Student: The target is the copper chaperone CopZ: MTAETDTPQTTDSCCSPAGSCHGGAADVRIEPTAQTTAVYEVKGMTCGHCEGAVSSEIAEIAGVTSVEAVAATGQVTVTSEAPLTEEAVRAAVDEAGYELVGRTA
The starting antibody Fv is: VH: EVQLVQSGAEVKKPGSSVKVSCKASGYTSTGNIFHWVRQAPGQGLEWIGEIYLRSGKTNYNQKFKDRATLTVDKSTSTAYMELSSLRSEDTAVYYCAREVRIKLRGFAFDIWGQGTLVTVSS VL: DIQMTQSPSSVSASVGDRVTITCKASQGIGSNLAWYQQKPGKSPKLLIYAGGNLASGVPSRFSDSGSGTDFTLTISSLQPEDFATYFCQQLHDYPFTFGGGTKVEIK

Modelled complex:
């Protein structure tokens, strides 16, 4: 369970109050994970295989928590623990065999 | 140098399952997509599916979606293909193969395992 | 599924002959085609892919041409080691289908 809040991020969001399968804590606090989302445009993706190749390489960048590549639009949405450098994203896209056009959001 | 070594031949009864392994040696940490292809005796080649060695993500030929399971053990650099509910027409040589890519030009399968013969007979 | 129709199914040829094998896709695949060689009891070996790029170690007597739906593989001067079965494969869309093969035999 993740809530969108304006609170400052915290480093202990997932390992402290969450995760007892027995339940029963009356006052369990679930902290949101602070994350950054960026959208990139990637040239050359034409099918699901291309989506998988790009997403797999970007997922190897340290701190990346999710990647969604969409061949139909050429857009790749990346969620990470901290902002990624364009150089890191470009290297991953190049390794997958495609071309990073730039960041769109 | 990357080399793909597959498990040995298997003889199976109809209705059972088989699990074929494919171990990559000489592997680098760069992204690797592995494919499974079969060849029935005297027939052509048939693509079963693909798996991403590092993430475990899979895509299947619809023909095999209900019976094939591709997995990976990252600690040993080994991919697996399991085929269930075997029939006599599943008798074939099963290959694993590595994808090679040229940026913006395309891809193909450049390194193939030696093949694993699976024979399904009563 | 994209069907790959390969012809001829077999050809008898002599050392030194030019051999041409064709492959036709049921819909456009751009240049997303690969050619493989397979000898009896062996795994397929990649020859050409990605719009005419020779794989490492493949002799220059192998070439291909075509785009869209009609593709050819040419062996300009057949050598004894070229007697094998040849397959095309489209890599445009799932599932990645193969042609039925062309067996090149010694005459």
């Amino acid at each position: 369970m993740t809530a969108e809040t304006d609170t400052p991020q915290t480093t202990d969001s997932c390992c402290s109050p969450a995760g007892s399968c027995h339940g029963g804590a009356a006052d369990v606090r679930i902290e949101p994970t602070a994350q950054t989302t960026a959208v990139y445009e990637v040239k050359g993706m034409t099918c699901g295989h291309c989506e998988g190749a790009v997403s797999s390489e970007i997922a190897e960048i340290a701190g990346v928590t999710s990647v969604e590549a969409v061949a139909a639009t050429g857009q790749v949405t990346v969620t990470s623990e901290a902002p990624l450098t364009e150089e890191a994203v470009r290297a991953a896209v190049d390794e997958a065999g495609y071309e990073l056009v730039g960041r769109t959001a | 140098e990357v080399q793909l070594v597959q498990s040995g031949a298997e003889v199976k009864k109809p209705g059972s399952s088989v699990k074929v392994s494919c171990k990559a040696s000489g592997y680098t940490s760069t992204g690797n997509i592995f494919h499974w292809v079969r060849q029935a005796p005297g027939q052509g080649l048939e693509w079963i599916g693909e798996i991403y060695l590092r993430s475990g993500k899979t895509n299947y030929n619809q023909k095999f979606k209900d019976r094939a399971t591709l997995t990976v053990d990252k600690s040993t650099s080994t991919a697996y293909m399991e085929l269930s509910s075997l029939r006599s027409e599943d008798t074939a040589v099963y290959y694993c193969a590595r994808e090679v890519r040229i940026k913006l030009r395309g891809f193909a399968f450049d390194i193939w395992g030696q093949g694993t013969l699976v024979t399904v007979s009563s | 599924d994209i069907q790959m129709t390969q012809s001829p199914s077999s050809v008898s040829a002599s050392v030194g002959d030019r051999v041409t094998i064709t492959c036709k896709a049921s819909q456009g695949i751009g240049s997303n085609l690969a050619w493989y060689q397979q000898k009896p009891g062996k795994s397929p070996k990649l020859l050409i892919y990605a719009g005419g790029n020779l794989a490492s170690g493949v002799p220059s007597r192998f070439s291909d041409s075509g785009s869209g739906t009609d593709f050819t593989l040419t062996i300009s001067s057949l050598q004894p080691e070229d007697f094998a079965t040849y397959f095309c494969q489209q890599l445009h869309d799932y599932p990645f289908t193969f042609g039925g093969g062309t067996k090149v035999e010694i005459k």
Where do they meet?

Tutor: All structures and mutation effects here are computed, not measured. Numbering is sequential along each chain. Target His49, on a helix, is surrounded by heavy-chain Ile33, Glu50, Glu99 and Phe107 and light-chain Tyr94 and Phe96. Heavy-chain Arg54 and Lys103 pair with acidic target residues.

Student: Is heavy-chain Glu50 to Ser and Leu104 to Phe, with light-chain Asp93 to Tyr and Tyr94 to Thr, enhancing, neutral or detrimental?

Tutor: Strongly detrimental, as modelled. Heavy-chain Glu50 and light-chain Tyr94 both contact target His49, so shortening them may open its pocket. The variant has no reliable placement to confirm that.

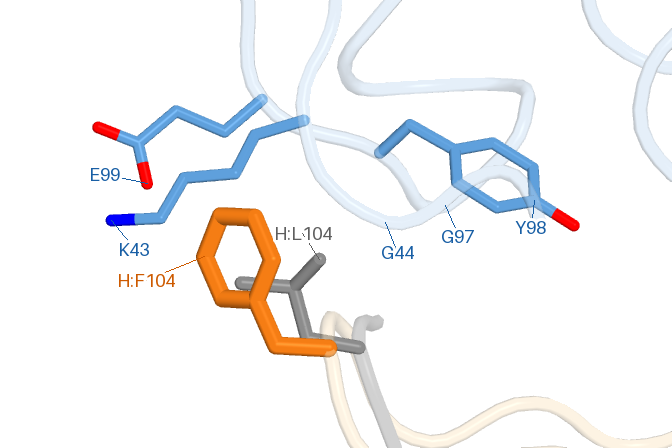
Heavy-chain Leu104 to Phe near target Gly97, Tyr98 and Glu99, with the old side chain gray, the new orange and the target blue. Here and below, any dashes link polar atoms that lie close in one sampled model; the text counts only contacts that most of the models share.

Student: Which is predicted to bind more tightly, the parent or a variant with heavy-chain Gly31 to Asn, Glu50 to Phe, Lys57 to Tyr and Phe107 to Ser?

Tutor: The prediction favors the parent. The variant's position is uncertain, but serine probably cannot replace the packing of heavy-chain Phe107 against target His49.

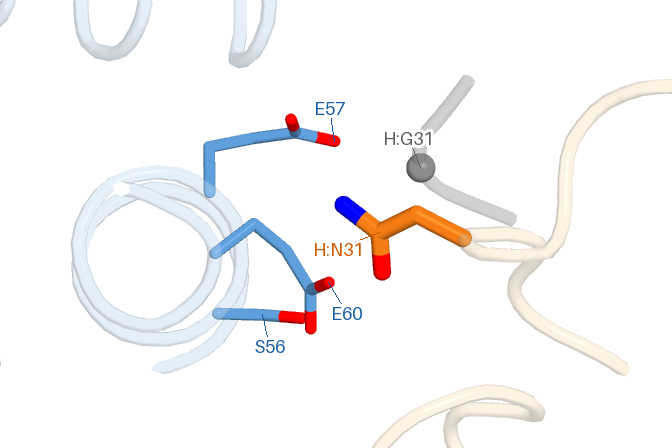
Heavy-chain Gly31 to Asn, overlaid on the parent's pose, near target Ser56, Glu57 and Glu60.

Student: Should I expect heavy-chain Tyr52 to Phe, Gly56 to Ser and Lys57 to Met, with light-chain Asn32 to Tyr, to boost binding?

Tutor: Yes, a boost is predicted, and this becomes the parent. Heavy-chain Phe52 loses a hydrogen bond but still lies against the helix, Met57 settles onto target Gly52, and heavy-chain Ser56 makes no lasting contact. Light-chain Tyr32 newly reaches target Thr46. The added packing may explain the gain.

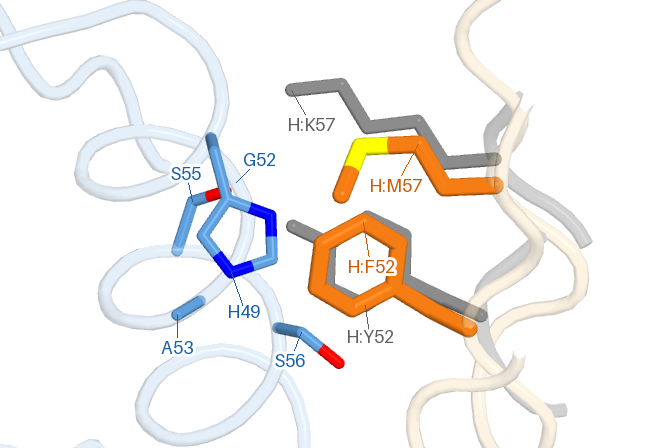
Heavy-chain Tyr52 to Phe and Lys57 to Met beside target Gly52, Ala53 and Ser56.

Student: Do heavy-chain Glu50 to Tyr, Met57 to Gln and Lys103 to His, with light-chain Tyr94 to Thr, damage the interface?

Tutor: Yes, predicted binding suffers badly. Heavy-chain His103, probably uncharged, loses the salt bridge to target Asp94. Target His49 trades a hydrogen bond for packing at heavy-chain position 50, and loses heavy-chain Ile33 and light-chain Tyr94 as partners.

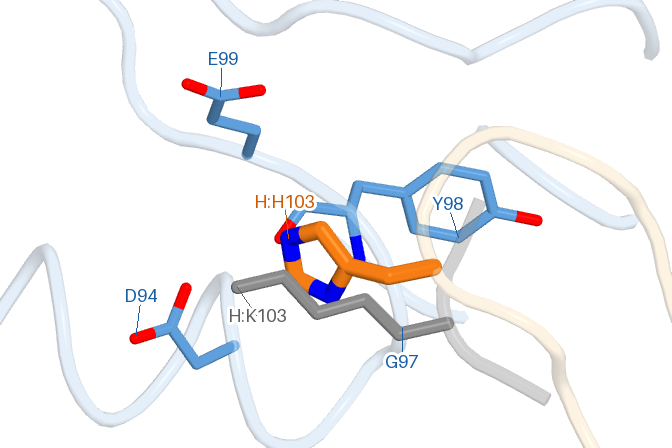
Heavy-chain Lys103 to His beside target Asp94 and Tyr98.

Student: How would you classify heavy-chain Glu50 to Asp and Ser55 to Thr, with light-chain Asp93 to Ser and Phe96 to Tyr?

Tutor: Very detrimental to predicted affinity. Heavy-chain Glu50 and light-chain Phe96 border target His49, where shorter reach or an extra hydroxyl might fit poorly, but no dependable complex emerges.

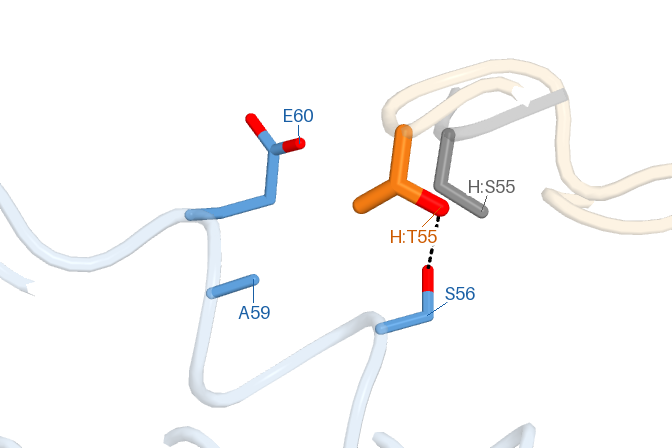
Heavy-chain Ser55 to Thr near target Ser56, Ala59 and Glu60.

Student: Which is expected to bind more tightly, the parent or a variant with heavy-chain His35 to Lys, Glu50 to Tyr and Arg54 to Lys, plus light-chain Tyr94 to Leu?

Tutor: The parent is far ahead in the prediction. The mutations alter partners of target His49 and Glu57 together. The new contacts are unresolved, so the cause stays open.

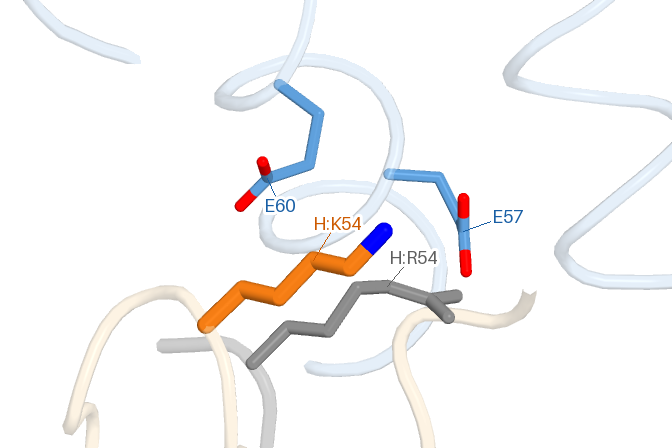
Heavy-chain Arg54 to Lys near target Glu57 and Glu60.

Student: Should I expect a boost from heavy-chain Ser29 to Phe, Leu53 to Val, Val100 to Ile and Phe109 to Leu?

Tutor: No, expect a decline. None of these positions steadily touches the target, and heavy-chain Arg54 even gains a salt bridge to target Glu60. The contacts don't explain this step.

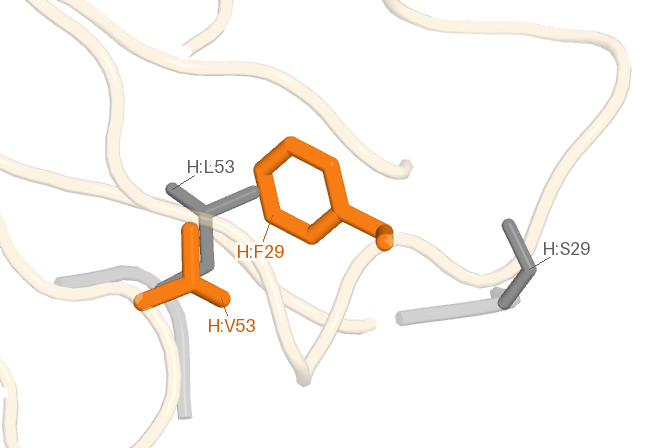
Heavy-chain Ser29 to Phe and Leu53 to Val, with the parent overlaid on the new pose.

Student: Do heavy-chain Glu50 to Leu and Leu53 to Val, with light-chain Ala55 to Gly and Phe96 to Met, harm the interface?

Tutor: No, predicted binding benefits, and all are kept. Heavy-chain Leu50 only grazes target His49, so the glutamate's hydrogen bond is dispensable here. Light-chain Met96 still packs against that histidine and heavy-chain Phe52 joins in, suggesting that a more nonpolar pocket suits it. Heavy-chain Met57 shifts from target Gly52 to Ser56.

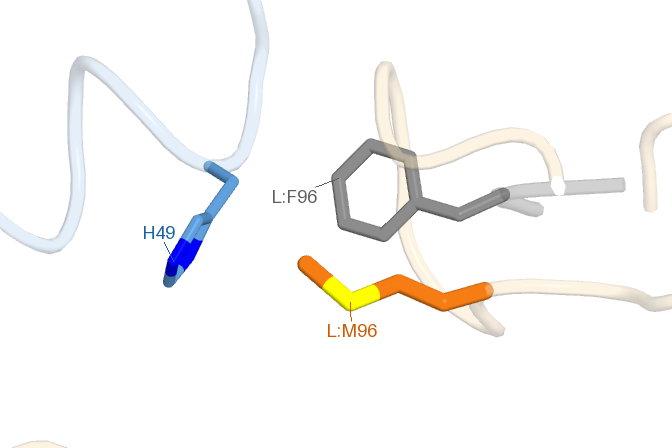
Light-chain Phe96 to Met beside target His49.

Student: How would you classify heavy-chain Arg54 to Asn and Ser55 to Lys, with light-chain Leu91 to Tyr and His92 to Leu?

Tutor: Severely detrimental, by prediction. Neutral heavy-chain Asn54 hydrogen-bonds to target Ser56 but forfeits the salt bridges to target Glu57 and Glu95. Light-chain Leu92 loses the hydrogen bonds to the backbone of target Thr46, Gly48 and His49. Either loss could matter.

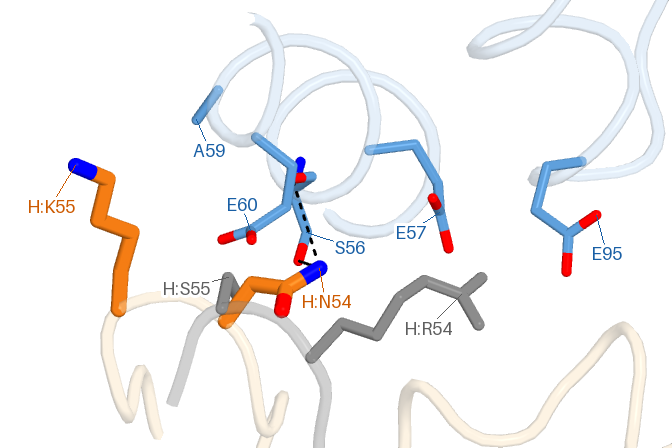
Heavy-chain Arg54 to Asn and Ser55 to Lys near target Ser56, Glu57 and Glu95.

Student: Which is predicted to bind more tightly, the parent or a variant with heavy-chain Ser29 to Asn and Phe52 to Trp?

Tutor: The parent, as modelled. Heavy-chain position 29 stays clear of the target, and Trp52 covers the same helix residues as phenylalanine. Its bulk may fit less well, though the contacts give no clear reason.

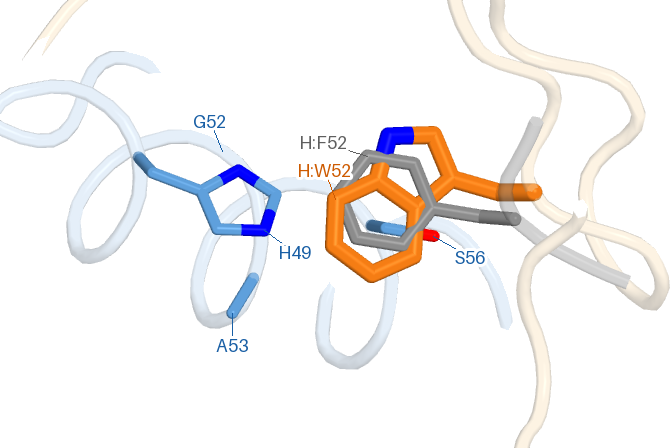
Heavy-chain Phe52 to Trp beside target His49, Gly52, Ala53 and Ser56.

Student: Should I expect heavy-chain Ser29 to Phe and Phe34 to Met to boost binding?

Tutor: Yes, a boost is predicted, and both carry forward. Neither position steadily contacts the target, although heavy-chain Arg54 gains packing against target Glu60. The effect may be indirect, through loop shape.

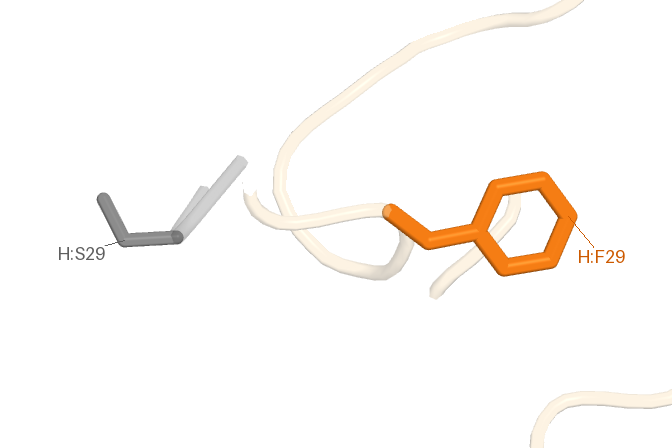
Heavy-chain Ser29 to Phe, with the parent overlaid on the new pose.

Student: Do heavy-chain Arg101 to Gln and Phe107 to Leu, with light-chain Leu91 to Ile and Asp93 to Ala, damage the interface?

Tutor: Yes, modelled binding suffers greatly. Hydrogen bonds to the backbone of target Ala96, Gly48 and Gly97 disappear, as does the salt bridge to target Asp94. Heavy-chain Leu107 seems too small to span target Cys47, His49 and Cys50 as the ring does.

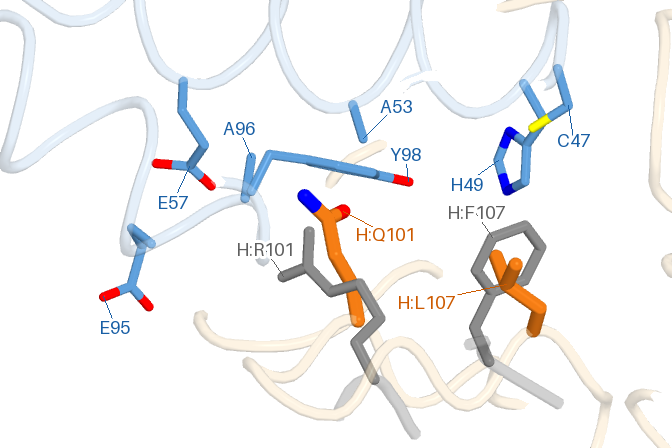
Heavy-chain Arg101 to Gln and Phe107 to Leu near target Cys47, His49 and Ala96.

Student: Is heavy-chain Phe52 to Ser with Arg101 to Gln enhancing, neutral or detrimental?

Tutor: Highly detrimental in the prediction. The variant cannot be placed confidently, plausibly because it lacks both the ring against the helix and arginine's reach to target Ala96.

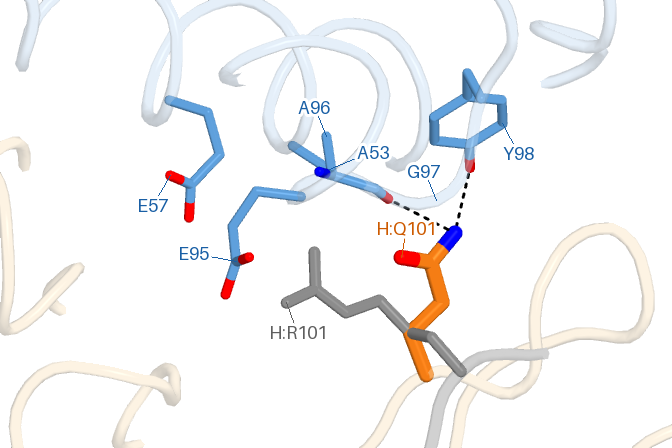
Heavy-chain Arg101 to Gln near target Glu95, Ala96 and Gly97.

Student: Which is expected to bind more tightly, the parent or a variant with heavy-chain Phe107 to Tyr and light-chain Tyr32 to Phe, Leu91 to Gln and His92 to Phe?

Tutor: The parent, by a wide computed margin. Heavy-chain Tyr107 gains a hydrogen bond to target Tyr98 but leaves target Cys47 and Cys50. Light-chain Phe32 and Phe92 keep their packing but, lacking polar side chains, lose the hydrogen bonds to target Thr46.

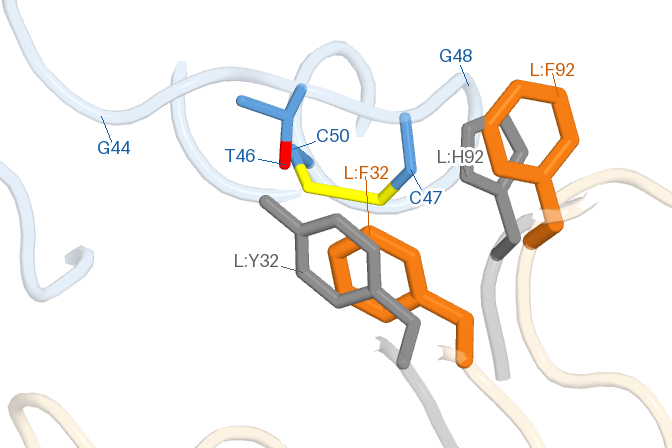
Light-chain His92 to Phe and Tyr32 to Phe beside target Thr46, Cys47 and Cys50.

Student: Should I expect a boost from heavy-chain Phe52 to Tyr, Lys103 to Arg and Leu104 to Pro, with light-chain Tyr32 to Asn?

Tutor: No, expect a steep decline. Heavy-chain Tyr52 regains its hydrogen bond to target Ala53, but heavy-chain Arg103 and Pro104 disengage, perhaps because proline has no backbone NH to offer target Gly97. Light-chain Asn32 merely brushes target Thr46 and Cys47.

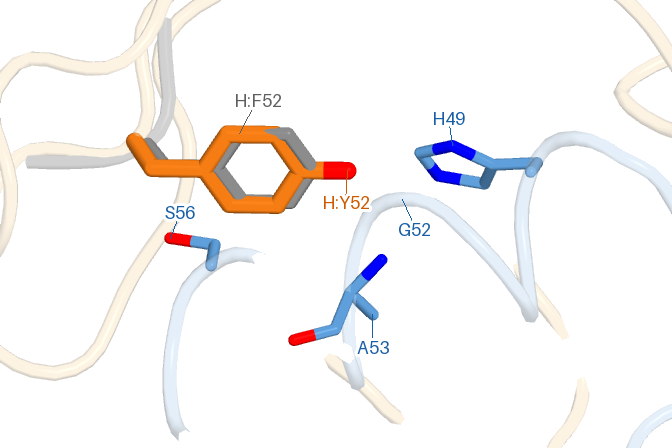
Heavy-chain Phe52 to Tyr beside target Gly52, Ala53 and Ser56.

Student: Do heavy-chain Phe52 to Tyr and Arg54 to Lys, with light-chain His92 to Leu and Met96 to Thr, harm the interface?

Tutor: Yes, predicted binding falls sharply. In the parent, heavy-chain Arg54 pairs with target glutamates and the others contact target His49. Without a trustworthy pose, no single mutation can be blamed.

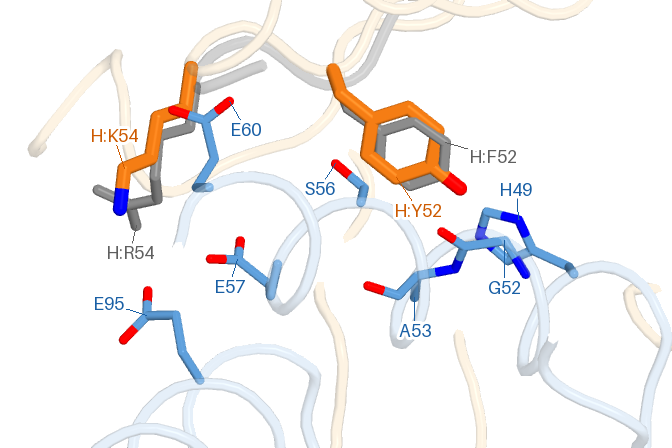
Heavy-chain Phe52 to Tyr and Arg54 to Lys, overlaid on the parent's pose, near target His49, Glu57 and Glu95.

Student: Which design is best overall?

Tutor: The parent that gains heavy-chain Phe29 and Met34, predicted to bind far better than the start: VH: EVQLVQSGAEVKKPGSSVKVSCKASGYTFTGNIMHWVRQAPGQGLEWIGLIFVRSSMTNYNQKFKDRATLTVDKSTSTAYMELSSLRSEDTAVYYCAREVRIKLRGFAFDIWGQGTLVTVSS VL: DIQMTQSPSSVSASVGDRVTITCKASQGIGSYLAWYQQKPGKSPKLLIYAGGNLGSGVPSRFSDSGSGTDFTLTISSLQPEDFATYFCQQLHDYPMTFGGGTKVEIK
It also carries heavy-chain Leu50, Phe52, Val53, Ser56 and Met57, and light-chain Tyr32, Gly55 and Met96.

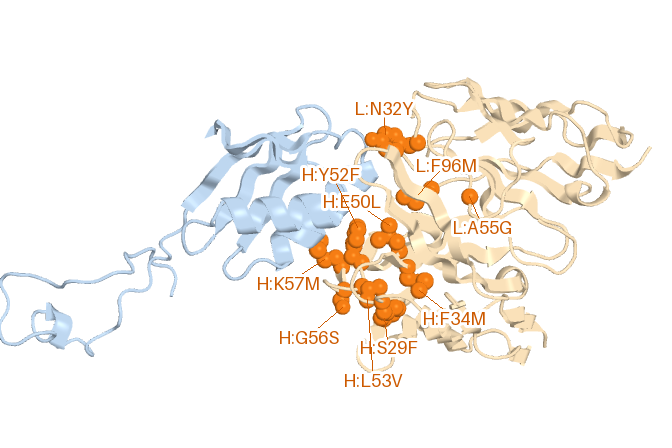
The final complex, with the target pale blue, the binder pale orange and side chains differing from the start as orange spheres.

Student: What does this target want from a binder?

Tutor: The predictions favor enclosing target His49 with aromatic or nonpolar side chains, namely heavy-chain Phe52 and Phe107 and light-chain Tyr94 and Met96, while heavy-chain Glu99 supplies a hydrogen bond. Near target Thr46, they favor rings that can hydrogen-bond, as light-chain Tyr32 and His92 do. Positive heavy-chain Arg54 and Lys103 meet target Glu57, Glu95 and Asp94, while heavy-chain Arg101 and Leu104 hold the backbone of target Ala96 and Gly97.

Because the mutations come in groups, individual lessons are tentative. Still, the predictions argue against swapping those rings for small side chains, neutralizing those positive charges, removing the polar groups facing target Thr46, or placing proline at heavy-chain position 104.